User: The surface this nanobody covers is a mostly helical patch, mixing charged and hydrophobic side chains, on a Tox-REase-2 domain-containing protein from Thiotrichaceae.

Target: MVVIIHAWLKTHTYMKKTVTEWASQFERRGTPSHSPNYQYQIKFAGTQEILVQGGGEKIWADGIRVKDGFLLECKFIIKADRSPFIEGSQIPDFIREKIVNRVADEFFRYAAVINDPNTPINALEVIINESSAAPFFQKLLRRYRIPGRVVVL

Starting nanobody: QVQLVESGGGLVQAGGSLRLACIASGRALSLNTMAWFRQAPGKEREFVAAIKLIGDSTYYGESVKGRFTISRDNAKNTVYLQMNRLKPEDTAVYFCAASKKFLSDPGSPEYYDFWGQGTQVTVSS

Predicted starting complex, target first:
């Protein structure tokens, strides 16, 4: 509900061309294609990453969907029983801590960009391949007050 | 940066209850662990409780387990310490502490980047 209302207001106020024009100012880089995680990213977020900026932060987004003003972030989970994103998984605490801290910093930066009133971006879509990790990413969206959703594809 | 301000301290009779609050301001969303420590005169700082801000996992020192509860309100950037069944040995200055890290072992004061000025809790018999 809140994500849909937020996206509707920005889209109808600033038009799609505003998202395209805003995005045109940022550096892009080709997404590698040699690993399963990058192939997953290419399939669902496109062939280019984009260095978006806003709210005093910057971050390489895995993709951007212009039609609704969504930034896209893909997380490919190779082994669910060893994933830091899954409660009870078989991963040492210090490795879980390191990876969670890195992802938390990414979401802090996404929050700054998306919630900047001067950007036409409406939301973050977190695209994951493993449903048991969805609660973790939902908690991140809540923690950082990011309009967005988690989708399992 | 981040500033921490404690409130809710005071004088209470043994067996009573008190609720402390710690409000984080500035870049408060950069924090991932918040904790309470306490220090009585002539003693070292003692770990009381901690909460991880992603997922709300909680940790308690042995002397307060079962009596104290840490919780948070994400919308207000506030962490609470509900202290029940207070004892004279709970008398101390209570400090709020915060780390930018998601700490797997939150009991050591050296892991915390930010500290409040403290609030006095006095438990009379």
């Amino acid at each position: 509900m809140v994500v849909i209302i937020h996206a509707w207001l920005k889209t109808h106020t600033y038009m799609k061309k505003t998202v395209t024009e805003w995005a045109s100012q940022f550096e892009r880089r080709g997404t590698p294609s040699h690993s399963p995680n990058y192939q997953y990213q290419i399939k669902f977020a496109g062939t280019q990453e984009i260095l978006v900026q806003g709210g005093g932060e910057k971050i390489w987004a895995d993709g951007i969907r212009v039609k609704d003003g969504f930034l896209l972030e893909c997380k490919f989970i190779i082994k669910a029983d060893r994933s830091p994103f899954i409660e009870g998984s078989q991963i040492p605490d210090f490795i879980r801590e390191k990876i969670v801290n890195r992802v938390a910093d990414e979401f802090f930066r996404y929050a700054a960009v998306i919630n900047d009133p001067n950007t036409p971006i409406n939301a973050l879509e977190v695209i994951i391949n493993e449903s048991s990790a969805a609660p973790f990413f939902q908690k991140l969206l809540r923690r950082y007050r990011i309009p967005g959703r988690v989708v399992v594809l | 940066q981040v500033q921490l301000v404690e409130s809710g301290g005071g004088l209470v009779q043994a067996g009573g209850s008190l609720r402390l609050a710690c409000i984080a301001s500035g870049r408060a969303l950069s924090l991932n662990t918040m904790a309470w420590f306490r220090q009585a005169p002539g003693k070292e700082r003692e770990f009381v409780a901690a909460i991880k801000l992603i997922g709300d996992s909680t940790y308690y020192g042995e002397s307060v387990k079962g009596r104290f509860t840490i919780s948070r309100d994400n919308a207000k950037n506030t962490v609470y310490l509900q202290m029940n069944r207070l004892k004279p040995e709970d008398t101390a200055v209570y400090f709020c502490a915060a780390s930018k890290k998601f700490l797997s072992d939150p009991g050591s004061p050296e892991y915390y980047d930010f500290w409040g000025q403290g609030t006095q809790v006095t438990v009379s018999s």

How do they meet?

Model: The binder's CDR1 lies against target Phe108, Arg143 and Tyr144, CDR2 against Leu140 and Arg143, and CDR3 against Glu97, Val100 and Asn101. Its framework hydrogen-bonds to target Arg142, Arg143 and Arg145. Numbering is sequential along each chain, without an antibody scheme. Structures and outcomes are computed, not measured, with each effect reflecting how a prediction model scores the interface.

User: Binder Gly55 in CDR2 only grazes target Lys139. What does p.Gly55Lys do?

Model: It scores far below the starting design and is dropped. No reliable binding pose emerges. The added positive charge may be unwelcome near target Arg96 and Lys139.

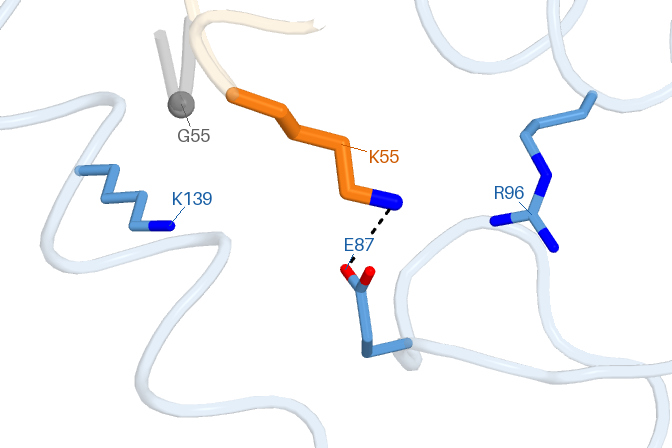
The p.Gly55Lys edit, with the old residue gray, the new one orange, and target Glu87, Arg96 and Lys139 blue. These views use one predicted model apiece and draw its polar contacts as dashes; the discussion ignores those that don't recur across predictions.

User: What about p.Ser30Ile/p.Phe102Tyr/p.Pro109Ala?

Model: Binder Ser30 rests on target Phe108. In CDR3, Phe102 leans on target Val100 and makes a backbone hydrogen bond to Asn101, while binder Pro109 has no lasting contact. The combination scores above the start and becomes the best design so far. The new residues keep the same partners, though binder Arg27 leaves target Phe108. Isoleucine may suit that aromatic ring better than serine, but no single edit can take the credit.

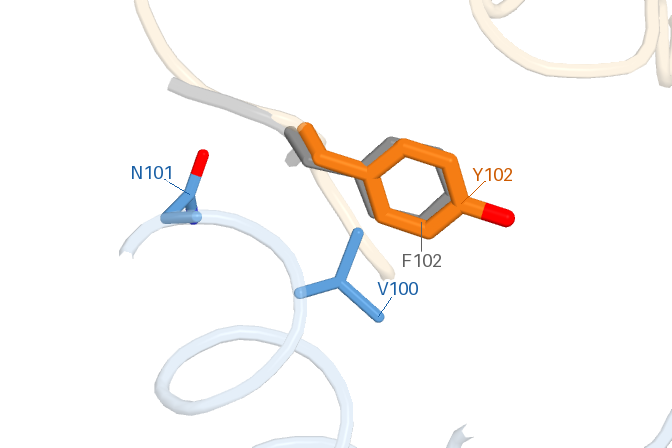
The p.Phe102Tyr edit beside target Val100 and Asn101.

User: And p.Leu53Tyr/p.Ser104Lys on that design?

Model: Leu53 in CDR2 lies against target Arg143, and Ser104 in CDR3 nestles against target Asp93, hydrogen-bonding to it and Glu97. This pair scores far below the best design so far, and its placement is uncertain. Either larger side chain might crowd the interface.

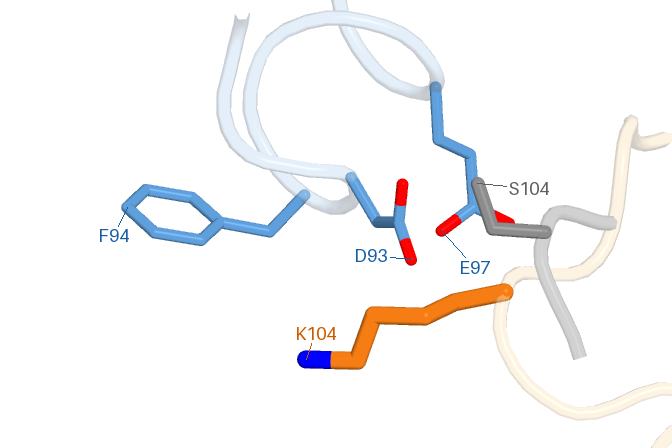
The p.Ser104Lys edit with target Asp93, Phe94 and Glu97.

User: Binder Gly55 still skims target Lys139. How does p.Gly55Glu fare?

Model: Scoring above the best design so far, it is carried forward. Glu55 also just brushes Lys139, while binder Ile54 and Arg72 lose their contacts with target Arg143, the latter a meeting of like charges. Given the lysine result, negative charge probably suits this basic neighborhood, although Glu55 forms no salt bridge here.

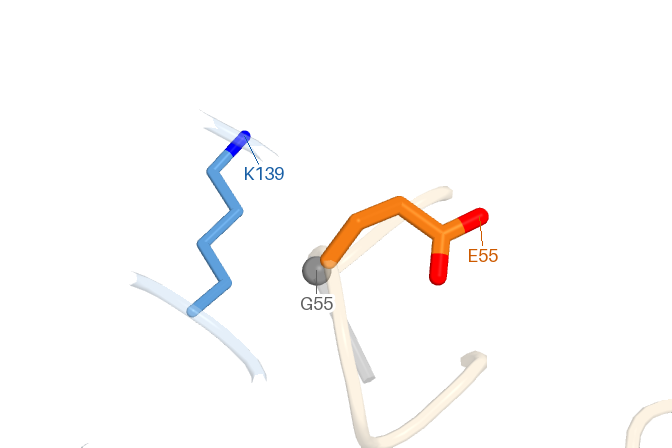
The p.Gly55Glu edit near target Lys139.

User: What happens with p.Lys52Ser/p.Tyr102Phe?

Model: Lys52 in CDR2 has no regular target partner, and binder Tyr102 touches target Val100 and Asn101. The result scores above the best design so far, so both edits stay. The restored Phe102 keeps those contacts and adds target Glu97. Binder Glu55 now forms a salt bridge with target Arg96, although binder Arg72 is again near target Arg143. Removing the lysine may free Glu55 to pair, but the two edits' effects cannot be separated.

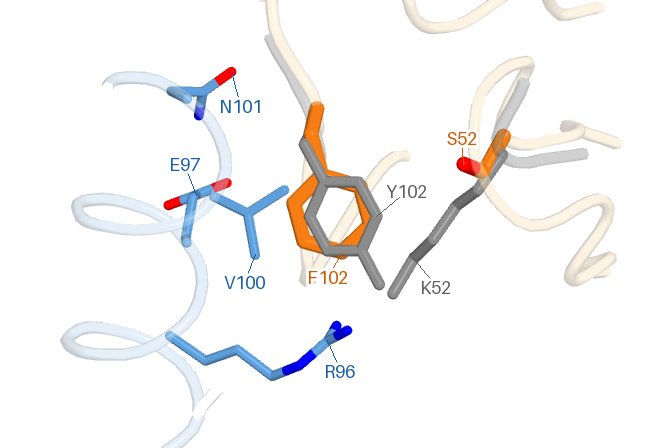
The p.Lys52Ser/p.Tyr102Phe edits with target Arg96, Glu97, Val100 and Asn101.

User: How about p.Glu55Asp/p.Ser99Ala/p.Phe102Tyr?

Model: Binder Glu55 and Phe102 have the contacts just described, and Ser99 in CDR3 has no stable one. This design scores below the best so far. Asp55 trades the salt bridge for a backbone hydrogen bond to target Lys139, and binder Asn77 loses its bond to target Arg145. Tyr102 keeps the ring's contacts, and Ala99 gains none. The lost polar interactions may account for the drop.

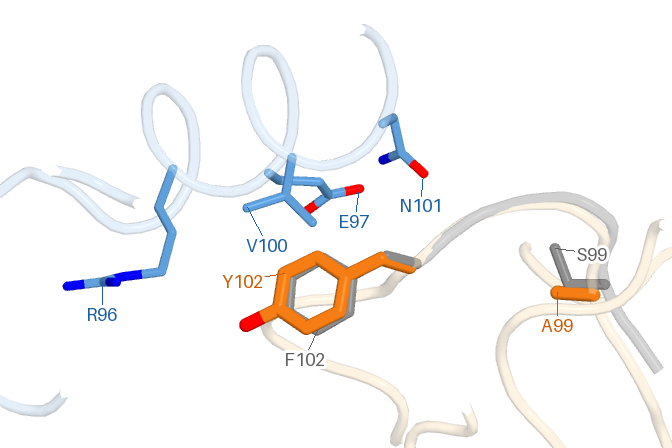
The p.Ser99Ala/p.Phe102Tyr edits with target Arg96, Glu97, Val100 and Asn101.

User: Leu31 in CDR1 makes a backbone hydrogen bond to target Arg143. What comes of p.Leu31Ile?

Model: It scores about level with the best design so far, so leucine stays. The bond persists, as might be expected when a similar side chain sits on the same backbone.

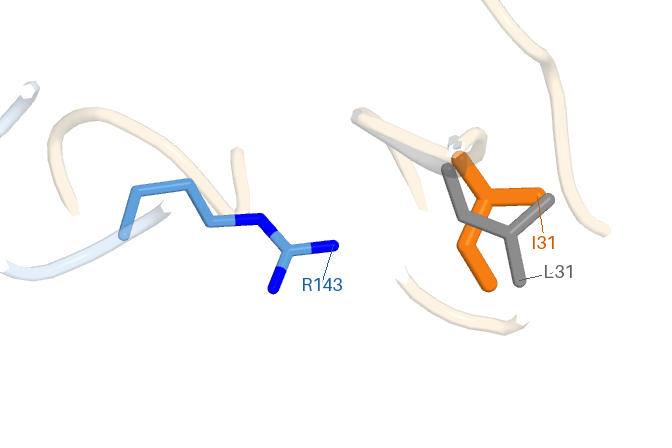
The p.Leu31Ile edit beside target Arg143.

User: Binder Asn32 hydrogen-bonds to target Tyr144, and binder Ile54 rests on target Leu140. What about p.Asn32Ser/p.Ile54Pro?

Model: Together they score far below the best design so far, leaving no dependable pose. Serine may be too short to reach the tyrosine, or proline may distort CDR2 and spoil its hydrophobic contact.

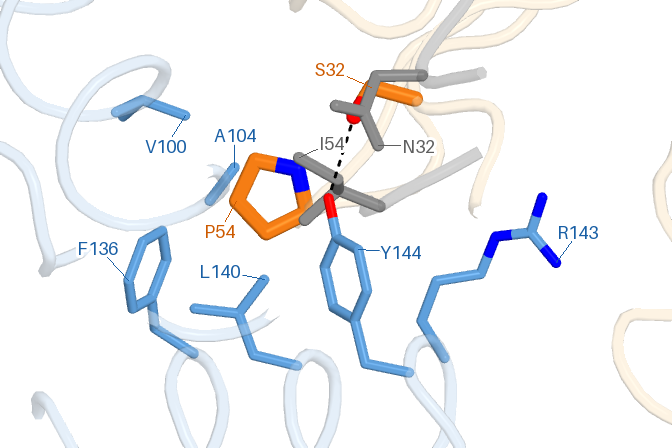
The p.Asn32Ser/p.Ile54Pro edits with target Val100, Ala104, Phe136, Leu140, Arg143 and Tyr144.

User: Back at binder Leu31, with its backbone bond to target Arg143, what does p.Leu31Glu give?

Model: A design that scores far below the best so far. The bond survives, but the binder shifts on the target. Since isoleucine is tolerated, a hydrophobic side chain may be needed to shape CDR1. A nearby arginine does not by itself make an acid useful.

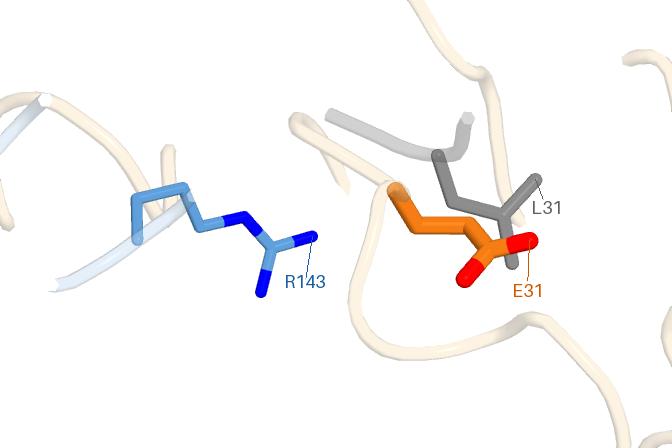
The p.Leu31Glu edit beside target Arg143.

User: And p.Leu31Ile/p.Pro106Val/p.Ser108Lys?

Model: Binder Leu31 bonds to target Arg143, whereas Pro106 and Ser108 in CDR3 make no consistent contact. The trio scores roughly the same as the best design so far and is not kept. Ile31 retains the backbone bond, and the other two remain unengaged, which probably explains the tolerance.

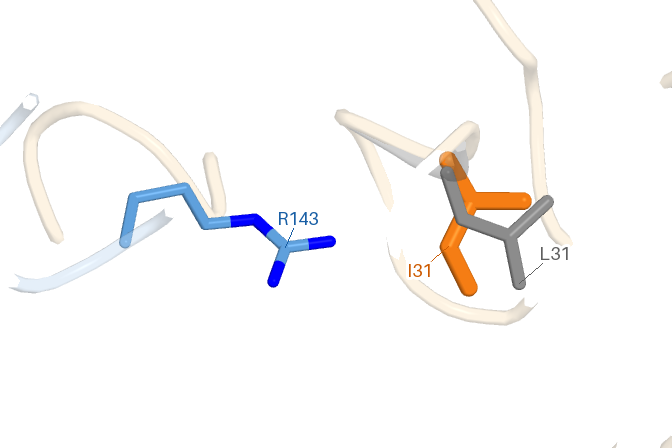
The p.Leu31Ile edit with target Arg143.

User: Binder Glu55 pairs with target Arg96. How does p.Glu55Val do?

Model: Valine scores below the glutamate of the best design so far. It touches target Phe136 and makes a backbone hydrogen bond to Lys139, while binder Phe102 reaches target Arg96. These gains apparently do not repay the loss of the salt bridge and of binder Asn77's bond to target Arg145.

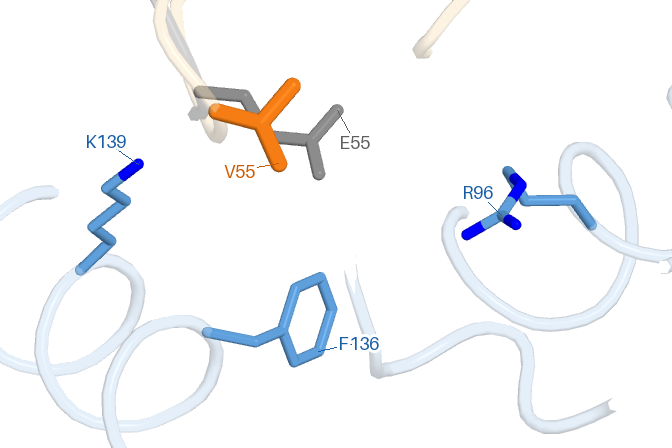
The p.Glu55Val edit among target Arg96, Phe136 and Lys139.

User: Binder Phe102 lies against target Glu97 and Val100 and bonds to Asn101. What about p.Phe102Leu?

Model: That scores below the best design so far. Leucine keeps the backbone bond but loses both packing contacts, suggesting that this stretch of helix suits a broad aromatic ring.

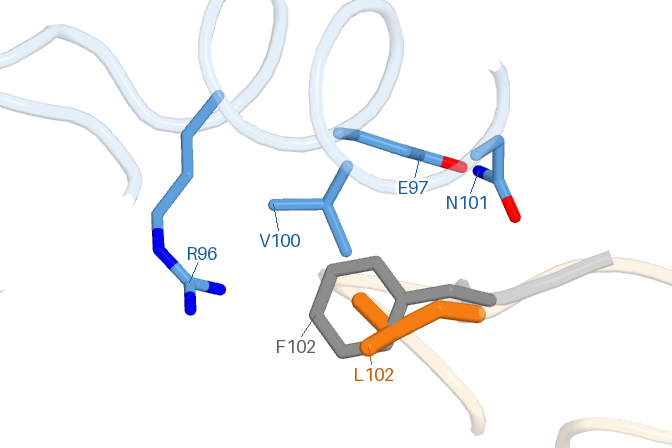
The p.Phe102Leu edit with target Arg96, Glu97, Val100 and Asn101.

User: What does p.Leu31Glu/p.Lys101His do?

Model: Binder Leu31 bonds to target Arg143, and Lys101 in CDR3 leans on target Asn101. The pair scores far below the best design so far and cannot be placed with confidence. Glu31 is already damaging alone, so the histidine's effect remains unknown.

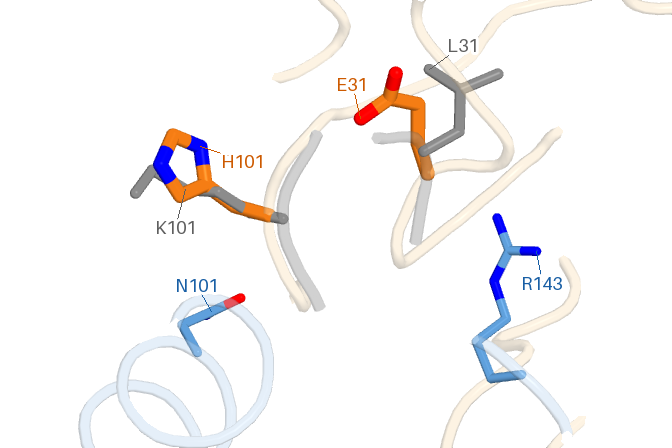
The p.Leu31Glu/p.Lys101His variant laid onto the earlier design's pose, with target Asn101 and Arg143.

User: Binder Ile30 sits on target Phe108, and binder Leu103 grazes target Glu97. How about p.Ile30Leu/p.Leu103Met?

Model: It scores on a par with the best design so far, which stands. Both contacts remain as they are, consistent with mild swaps between hydrophobic residues.

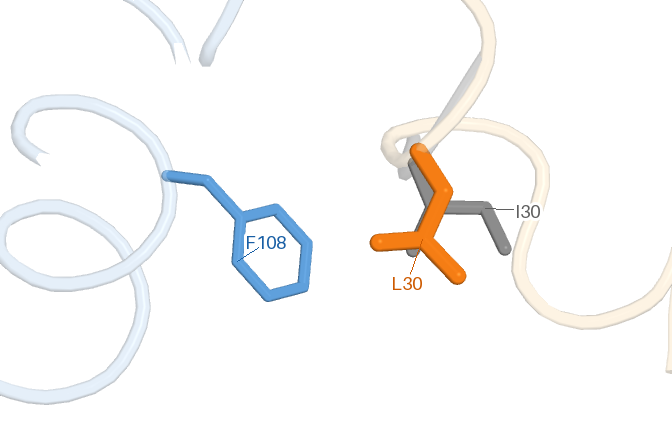
The p.Ile30Leu edit beside target Phe108.

User: And p.Glu55Asp alone, replacing the glutamate paired with target Arg96?

Model: The shorter acid scores below the best design so far. Yet it keeps the salt bridge and adds a backbone hydrogen bond to target Lys139, while binder Ile54 gains target Phe136. The contacts do not explain this result.

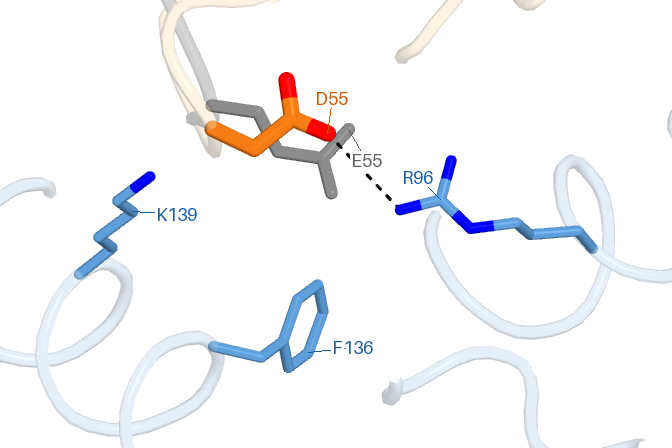
The p.Glu55Asp edit among target Arg96, Phe136 and Lys139.

User: What about p.Leu29Met/p.Ile30Tyr/p.Ser104His?

Model: Binder Leu29 skims target Phe108, Arg143, Tyr144 and Arg145. Binder Ile30 rests on Phe108, and binder Ser104 on target Asp93 and Glu97. The design scores about even with the best so far and is not adopted. Met29 settles against Arg143, Tyr144 and Arg145, Tyr30 stays on Phe108, and His104 exchanges packing on Glu97 for another hydrogen bond to it. New contacts need not improve predicted binding.

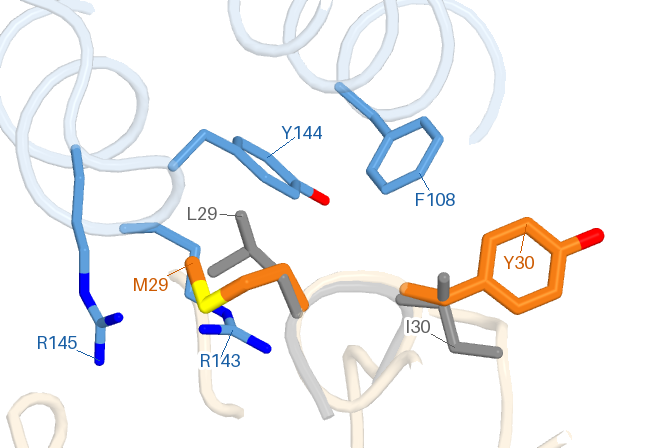
The p.Leu29Met/p.Ile30Tyr edits with target Phe108, Arg143, Tyr144 and Arg145.

User: Which design is best overall?

Model: The one carrying p.Ser30Ile/p.Lys52Ser/p.Gly55Glu/p.Pro109Ala. It scores far above the start, with a confidently predicted interface.

Final nanobody: QVQLVESGGGLVQAGGSLRLACIASGRALILNTMAWFRQAPGKEREFVAAISLIEDSTYYGESVKGRFTISRDNAKNTVYLQMNRLKPEDTAVYFCAASKKFLSDPGSAEYYDFWGQGTQVTVSS

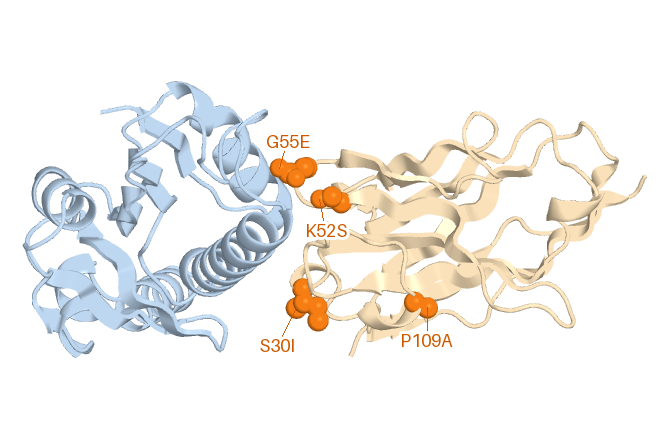
The whole final complex, with the target pale blue, the binder pale orange, and side chains that differ from the start as orange spheres.

User: What does this target want from a binder?

Model: The predictions favor glutamate at binder position 55, near target Arg96 and Lys139, over glycine, aspartate or valine. They favor an aromatic ring at binder 102 against target Glu97 and Val100, and leucine or isoleucine at binder 31, beside target Arg143. Binder 30 accepts isoleucine, leucine or tyrosine against target Phe108.

The best design also keeps binder Asn32 bonded to target Tyr144, binder Leu53 and Ile54 on target Arg143 and Leu140, and binder Ser104 by target Asp93 and Glu97. Framework Asn74 and Asn77 hydrogen-bond to the target's arginine-rich stretch. No design isolates these residues' individual contributions.

The predictions argue most clearly against lysine at binder 55 and glutamate at 31, and also against leucine at 102. Both p.Leu53Tyr/p.Ser104Lys and p.Asn32Ser/p.Ile54Pro are strongly disfavored, though that evidence applies only to the pairs.